# Editing a minibinder against a Mycoplasmatota thioredoxin family protein

A tryptophan in a loop just ahead of a Cys-Pro-Tyr-Cys motif was the most distinctive residue of the site, offering a broad aromatic face and a ring NH for hydrogen bonding. It belonged to the target, a thioredoxin family protein from Mycoplasmatota, of which the sequence below may be a single domain. The binder was an 86-residue minibinder.

Target sequence: MELKKIEITDFEKKLQTATKPILGIFFATWCPYCQENVPEVQAYLESSKLKGDAYLIQVENEMDVWAQDGEKKWALEVVPTYRIYDKNKLVWDQSGPVKPEKLVKALQNRFTK

Starting binder: GNRARELLERREYEKLEAMLRSFLHQAVHGDREFIREMVENMAGKLSREGLEIFRRLLPKFEEKYKNDPRYRRAIELIMELLEELQ

Modelled complex:
């Protein structure tokens, strides 16, 4: 499974038209957790046989994504944040770093072959 | 033209303000060492001019969050750490 970088507005459009589950990874370049955990996750996903749509969303310059600002659509609290959406609904999330095996298991439970 | 330059500079300023806000939202969860890594990473990412804008924005957020001890602590640490980089 390859991660593709995408702007958050285009990610929203992908969610609205998707017929299959989508993985979104929200990150910021200044975040040490992102710098360690996201590449580790990417390596596990690339070595897996899982197929599906997966995206990296850089959010550090976004005006309206943070729960702390009262934003309710994305409502991010921290980065990295890992989310699986199915039919434009959030069905799994991890706020903060994730063990790659946990994410792969969550994907296996939701992404069909 | 002059108007195009002004709009571009305003957009860059807005991006840096958004970045500082997101930076603070993350920093409130961190200890001093984590915040130091964040500051070093951000300082390495920004130009000299961008870093100066970042420094100028901190008092604005200090006033905005003056009644939230988590944000006050994070902002104080960030100011200290940025001063050490000078």
């Amino acid at each position: 499974m390859e991660l593709k970088k995408i702007e958050i507005t285009d990610f929203e459009k992908k969610l609205q038209t998707a017929t299959k589950p989508i993985l979104g990874i929200f990150f910021a370049t200044w975040c040490p957790y992102c710098q360690e955990n996201v590449p580790e996750v990417q390596a596990y996903l690339e070595s897996s046989k899982l197929k599906g749509d997966a995206y990296l969303i850089q959010v550090e310059n976004e005006m309206d994504v943070w729960a702390q600002d009262g934003e309710k659509k994305w409502a991010l609290e921290v980065v990295p944040t890992y989310r699986i959406y199915d039919k434009n609904k959030l069905v799994w999330d991890q706020s903060g770093p994730v063990k790659p095996e946990k994410l792969v298991k969550a994907l296996q439970n939701r992404f069909t072959k | 033209g002059n108007r195009a330059r002004e709009l571009l500079e305003r957009r860059e300023y807005e991006k840096l303000e958004a970045m500082l806000r997101s930076f603070l939202h993350q920093a409130v969860h961190g200890d001093r060492e984590f915040i130091r890594e964040m500051v070093e990473n951000m300082a390495g990412k920004l130009s000299r001019e961008g870093l100066e804008i970042f420094r100028r924005l901190l008092p604005k957020f200090e006033e905005k969050y003056k009644n939230d001890p988590r944000y006050r602590r994070a902002i104080e640490l960030i100011m200290e750490l940025l001063e050490e980089l000078q």

Every complex described here was modeled, and every binding outcome was predicted from those models rather than measured.

In the starting complex, the binder's first helix ran along target Trp30, Trp66 and Val78 and the loop containing target Glu60. Its second helix covered the target from Thr29 to Gln35. Each trial made one edit to the incumbent, the best binder up to that point.

## Trial 1: Ser22Met

Ser22Met was predicted to impair binding severely. The serine, in the binder's first helix, had hydrogen-bonded to the backbone of target Glu60 and rested against target Trp66. Methionine reached target Trp30, Val59, Glu60 and Trp66 but gave up that bond, and binder Met19 lost its contacts with target Trp30 and Glu60. The longer side chain probably crowded a place where the helix needed to sit close. Ser22 was kept.

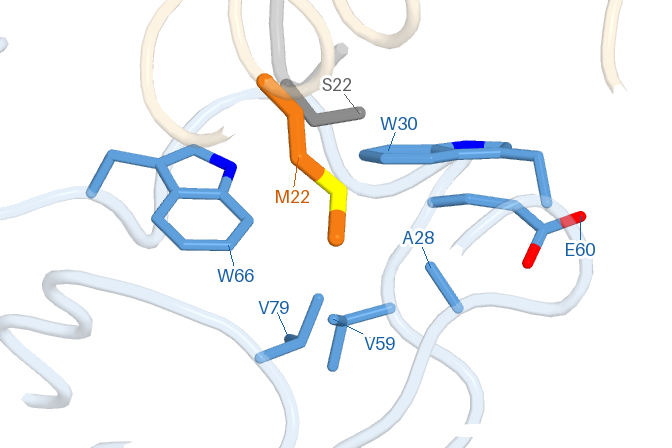
Ser22Met near target Trp30, Val59, Glu60 and Trp66, with the old side chain in gray, the new one in orange and target residues in blue. Throughout, dashed lines are the polar contacts of just the one model drawn; only those that persist from model to model count as bonds in the text.

## Trial 2: Met38Tyr

A large loss of binding was predicted for Met38Tyr. From the second helix, methionine had lain against both target Trp30 and Pro32, whereas tyrosine met only the tryptophan. The first helix also lost contacts, including the bond from binder Ser22 to the backbone of target Glu60. A rigid ring may have shifted the binder where a flexible chain had fitted, and the edit was dropped.

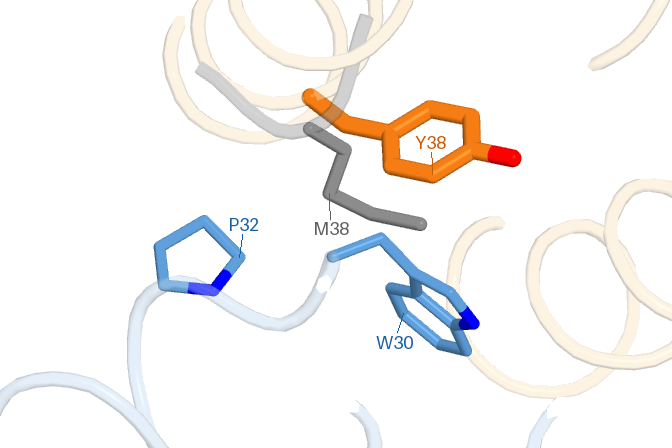
Met38Tyr beside target Trp30 and Pro32.

## Trial 3: Gln26Asn

Gln26Asn was predicted to improve binding and entered the incumbent. Glutamine, in the first helix, had touched target Trp30 and Val78 and hydrogen-bonded to the backbone of target Val79. Asparagine preserved all of this and added contact with target Trp66, while binder Ser22 gained a hydrogen bond to that same tryptophan. Shortening the side chain by one methylene apparently allowed a snugger fit without sacrificing the amide.

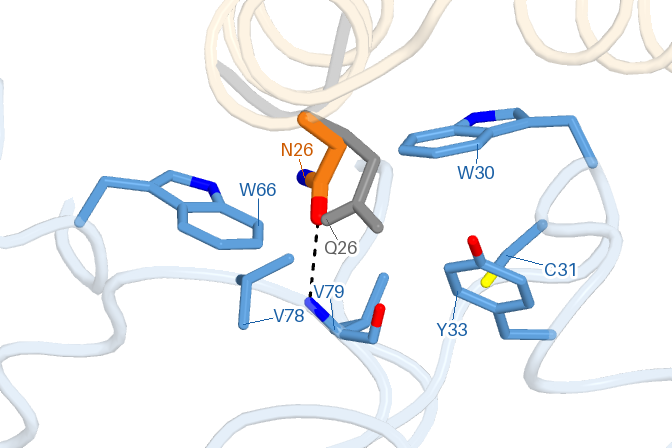
Gln26Asn among target Trp30, Trp66, Val78 and Val79.

## Trial 4: Lys15Glu

Predicted binding was impaired by Lys15Glu, so lysine stayed. Both side chains only grazed target Asn61 from the first helix, although binder Arg21 stopped packing against target Asp69 after the edit. The local contacts did not explain the result. One possibility was repulsion between the new carboxylate and the acidic loop carrying target Glu60 and Glu62.

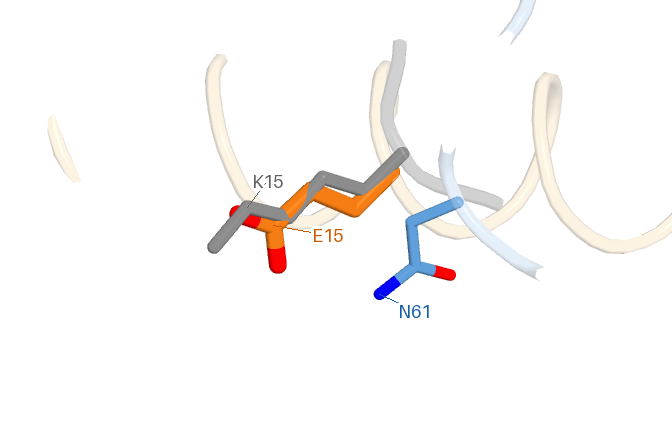
Lys15Glu next to target Asn61.

## Trial 5: Lys45Gln

Lys45Gln left predicted binding about the same. In the incumbent, this second-helix lysine already leaned on target Thr29 and hydrogen-bonded to it. Glutamine did both and also bonded to the threonine's backbone. An added hydrogen bond can bring little when it merely replaces one to water, which may have happened here. The incumbent stood.

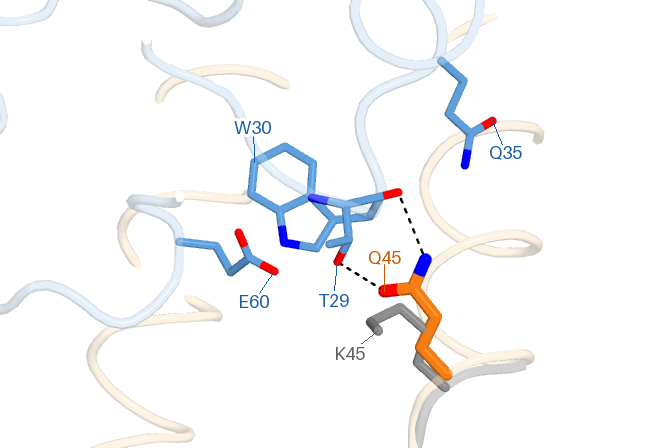
Lys45Gln with target Thr29, Trp30, Gln35 and Glu60.

## Trial 6: His25Arg

His25Arg was predicted to impair binding greatly and was discarded. The first-helix histidine had nestled against target Trp66, Gln68 and Asp69, with a hydrogen bond to the aspartate. Arginine could not be placed reliably in the model, so its contacts were unknown. Although its charge complemented the aspartate, its long chain may have been a poor substitute for a compact ring.

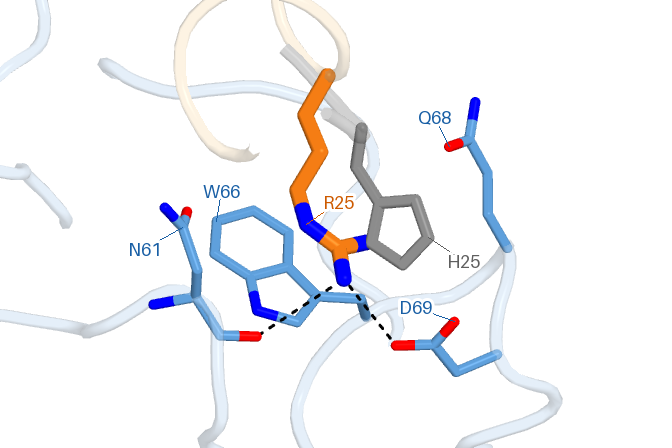
His25Arg near target Trp66, Gln68 and Asp69.

## Trial 7: Phe34Ile

With Phe34Ile, binding was predicted to improve, and the edit was carried forward. Phenylalanine, in the second helix, had covered target Pro32 and Tyr33. Isoleucine touched only the tyrosine, and binder Lys45 lost its hydrogen bond to target Thr29. These losses did not account for the gain, though a smaller aliphatic group may have sat more comfortably against the target helix.

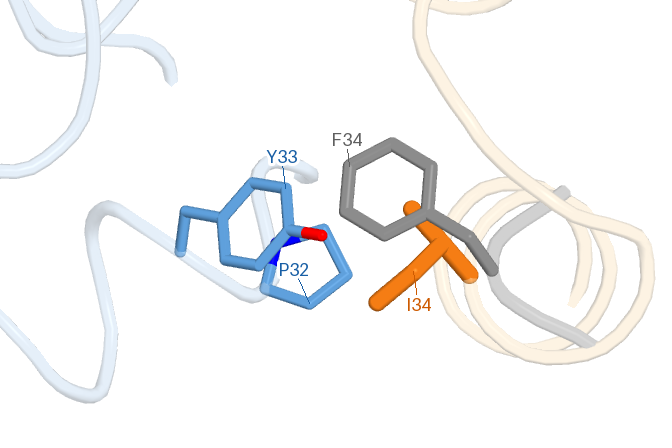
Phe34Ile alongside target Pro32 and Tyr33.

## Trial 8: Glu37Asp

Glu37Asp sharply impaired predicted binding. Glutamate had reached from the second helix to target Pro32, but aspartate found no lasting contact. New interactions of binder Met42 with target Trp30 and binder Lys45 with target Glu60 did not compensate. Since the charge was unchanged, the likely causes were aspartate's shorter reach and lower helix propensity. Glu37 remained.

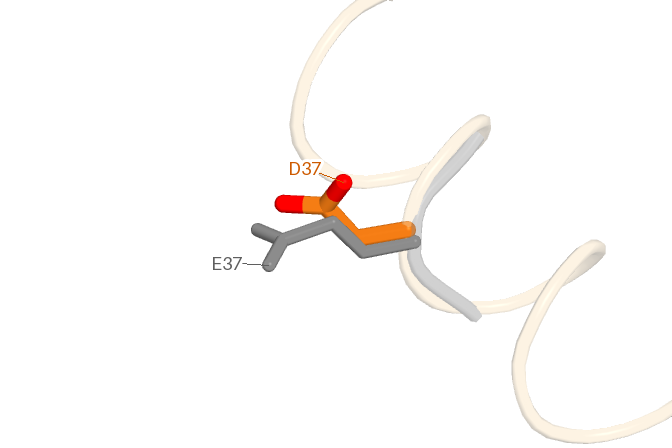
Glu37Asp, with the old binder laid onto the new pose and no target residue near enough to draw.

## Trial 9: Lys45Gln

Repeated on the incumbent that now carried Ile34, Lys45Gln again made little difference to predicted binding. This time lysine only rested against target Thr29, and glutamine added hydrogen bonds to the threonine's side chain and backbone. Polar contacts here thus seemed to count for little in either background, and the edit was not adopted.

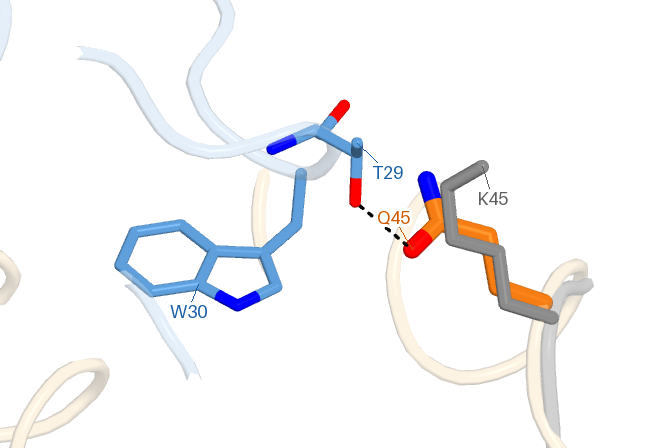
Lys45Gln beside target Thr29 and Trp30.

## Trial 10: Asn26Ser

Asn26Ser was predicted to impair binding heavily, and asparagine was retained. Serine kept contact with target Trp30 but lost target Trp66, Val78 and the bond to the Val79 backbone. Binder Ser22 also lost its bond to target Trp66, and new salt bridges elsewhere did not make up the difference. Taken with glutamine, this suggested a preferred length: serine was too short to span the site, while glutamine was longer than needed.

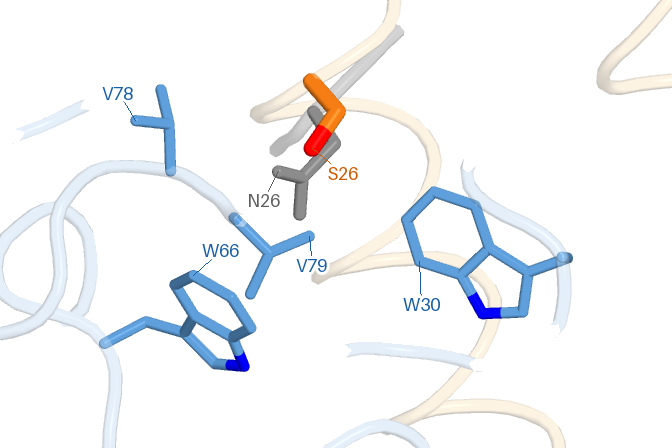
Asn26Ser among target Trp30, Trp66, Val78 and Val79.

## Trial 11: His29Trp

No appreciable change in binding was predicted for His29Trp. Either ring lay against target Val78 from the first helix. Elsewhere, binder Met42 met target Trp30, and binder Lys45 exchanged packing for polar contacts with target Thr29 and Glu60. The position appeared to have room for a larger ring without rewarding it, so histidine stayed.

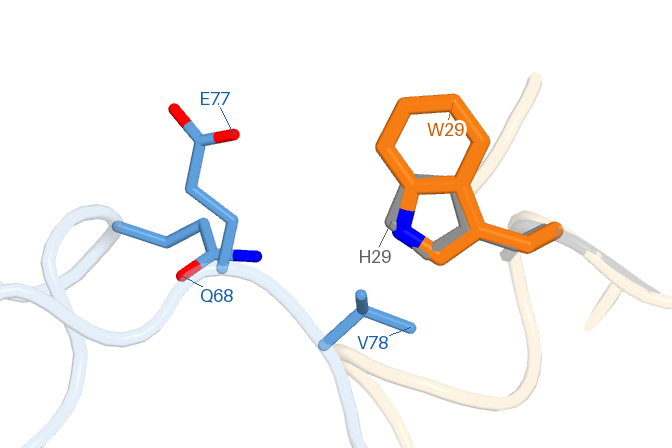
His29Trp near target Gln68, Glu77 and Val78.

## Trial 12: Met19Asn

Met19Asn was predicted to improve binding, giving a new incumbent. Methionine, in the first helix, had simply rested on target Trp30. Asparagine hydrogen-bonded to that tryptophan, lay against target Glu60 and restored the backbone-to-backbone bond with it seen in the starting complex. Binder Met42 also came into contact with target Trp30. A small amide probably suited the polar groups between the indole and the neighboring loop.

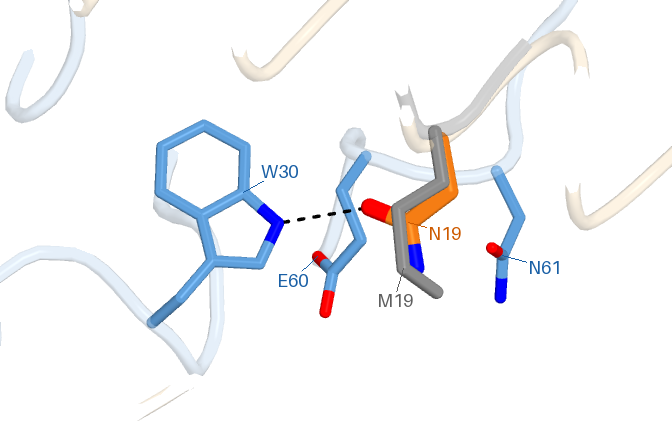
Met19Asn with target Trp30, Glu60 and Asn61.

## Trial 13: Arg21Ala

Predicted binding was essentially unchanged by Arg21Ala. The first-helix arginine had formed a salt bridge with target Asp69 and a hydrogen bond to the backbone of target Met63, while alanine made no persistent contact. The cost of ordering and desolvating a long charged side chain may have canceled what those interactions provided. The incumbent kept Arg21.

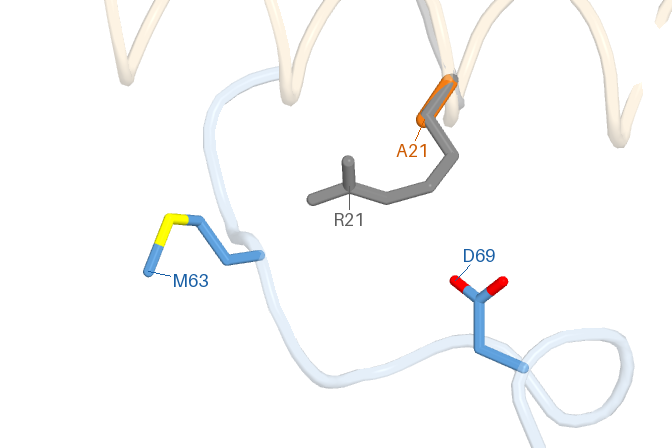
Arg21Ala beside target Met63 and Asp69.

## Trial 14: Asn19His

Asn19His was predicted to impair binding and was set aside. Histidine still hydrogen-bonded to target Trp30, packed against it and added a bond to target Asn61. However, the backbone-to-backbone bond with target Glu60 disappeared, as did the contact of binder Ala18 with target Asn61. Like methionine, the ring may have been too bulky for the close approach that asparagine allowed.

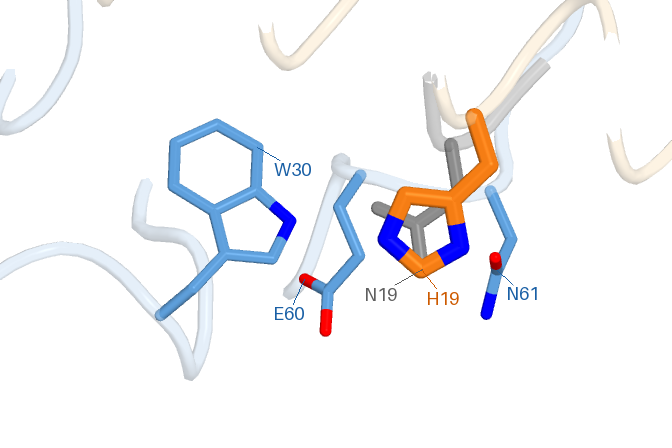
Asn19His near target Trp30, Glu60 and Asn61.

## Trial 15: Ser22Trp

For Ser22Trp, the prediction was much weaker binding, and serine stayed. Tryptophan touched target Glu60, Trp66 and Asp69 and bonded to the backbone of target Glu62. It forfeited serine's hydrogen bonds to the target's Glu60 backbone and Trp66, along with the contact with target Trp30. As with methionine, added bulk seemed unable to replace a well-placed hydroxyl.

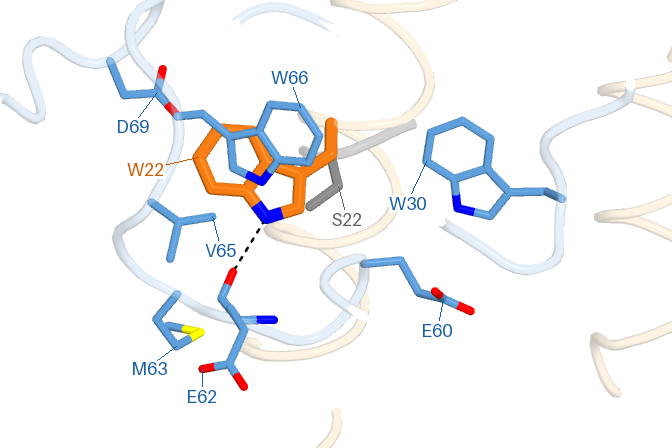
Ser22Trp among target Trp30, Glu60, Glu62, Trp66 and Asp69.

## Trial 16: His25Leu

His25Leu impaired predicted binding and was not carried forward. Leucine maintained packing with target Trp66 and Gln68, but the position lost its contact with target Asp69, including the hydrogen bond, and its backbone bond to target Gln68. Binder Tyr71 picked up target Gln68 without offsetting the loss. Given arginine's result as well, the site probably favored histidine's combination of compact shape and hydrogen bonding.

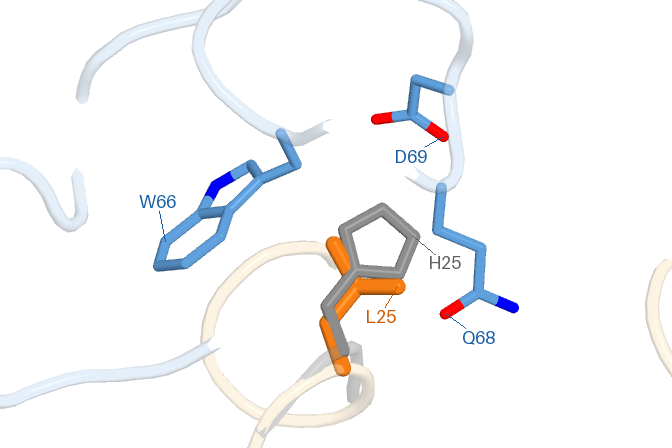
His25Leu next to target Trp66, Gln68 and Asp69.

## The design with Met19Asn + Gln26Asn + Phe34Ile

The best design overall was the incumbent from trial 12, carrying Met19Asn + Gln26Asn + Phe34Ile. It was predicted to bind far better than the starting binder, and its interface was modeled with confidence.

Final binder: GNRARELLERREYEKLEANLRSFLHNAVHGDREIIREMVENMAGKLSREGLEIFRRLLPKFEEKYKNDPRYRRAIELIMELLEELQ

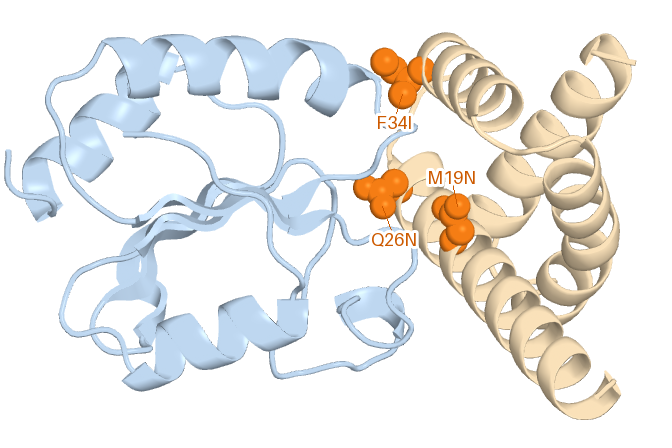
The whole final complex, with the target in pale blue, the binder in pale orange and binder side chains Asn19, Asn26 and Ile34 as orange spheres.

## What the target wanted from a binder

The predictions favored compact polar side chains along the binder's first helix, matched to the target's tryptophans and exposed loop backbone. Binder Asn19 engaged target Trp30 and Glu60, binder Ser22 linked the target's Glu60 backbone to Trp66, and binder Asn26 reached the backbone of target Val79. Binder His25 combined packing against target Trp66 with a hydrogen bond to target Asp69.

On the second helix, the predictions preferred isoleucine to phenylalanine at position 34, against target Tyr33. They also favored flexible Met38 over target Trp30 and Pro32, and a glutamate at position 37 long enough to reach that proline. Binder positions 21, 29 and 45 tolerated the substitutions tried.

The changes to avoid, by these predictions, were bulk at binder positions 19 and 22, tyrosine at 38, arginine or leucine at 25, glutamate at 15, and shortening Asn26 or Glu37. Side chains of suitable length and shape appeared to matter more than extra contacts.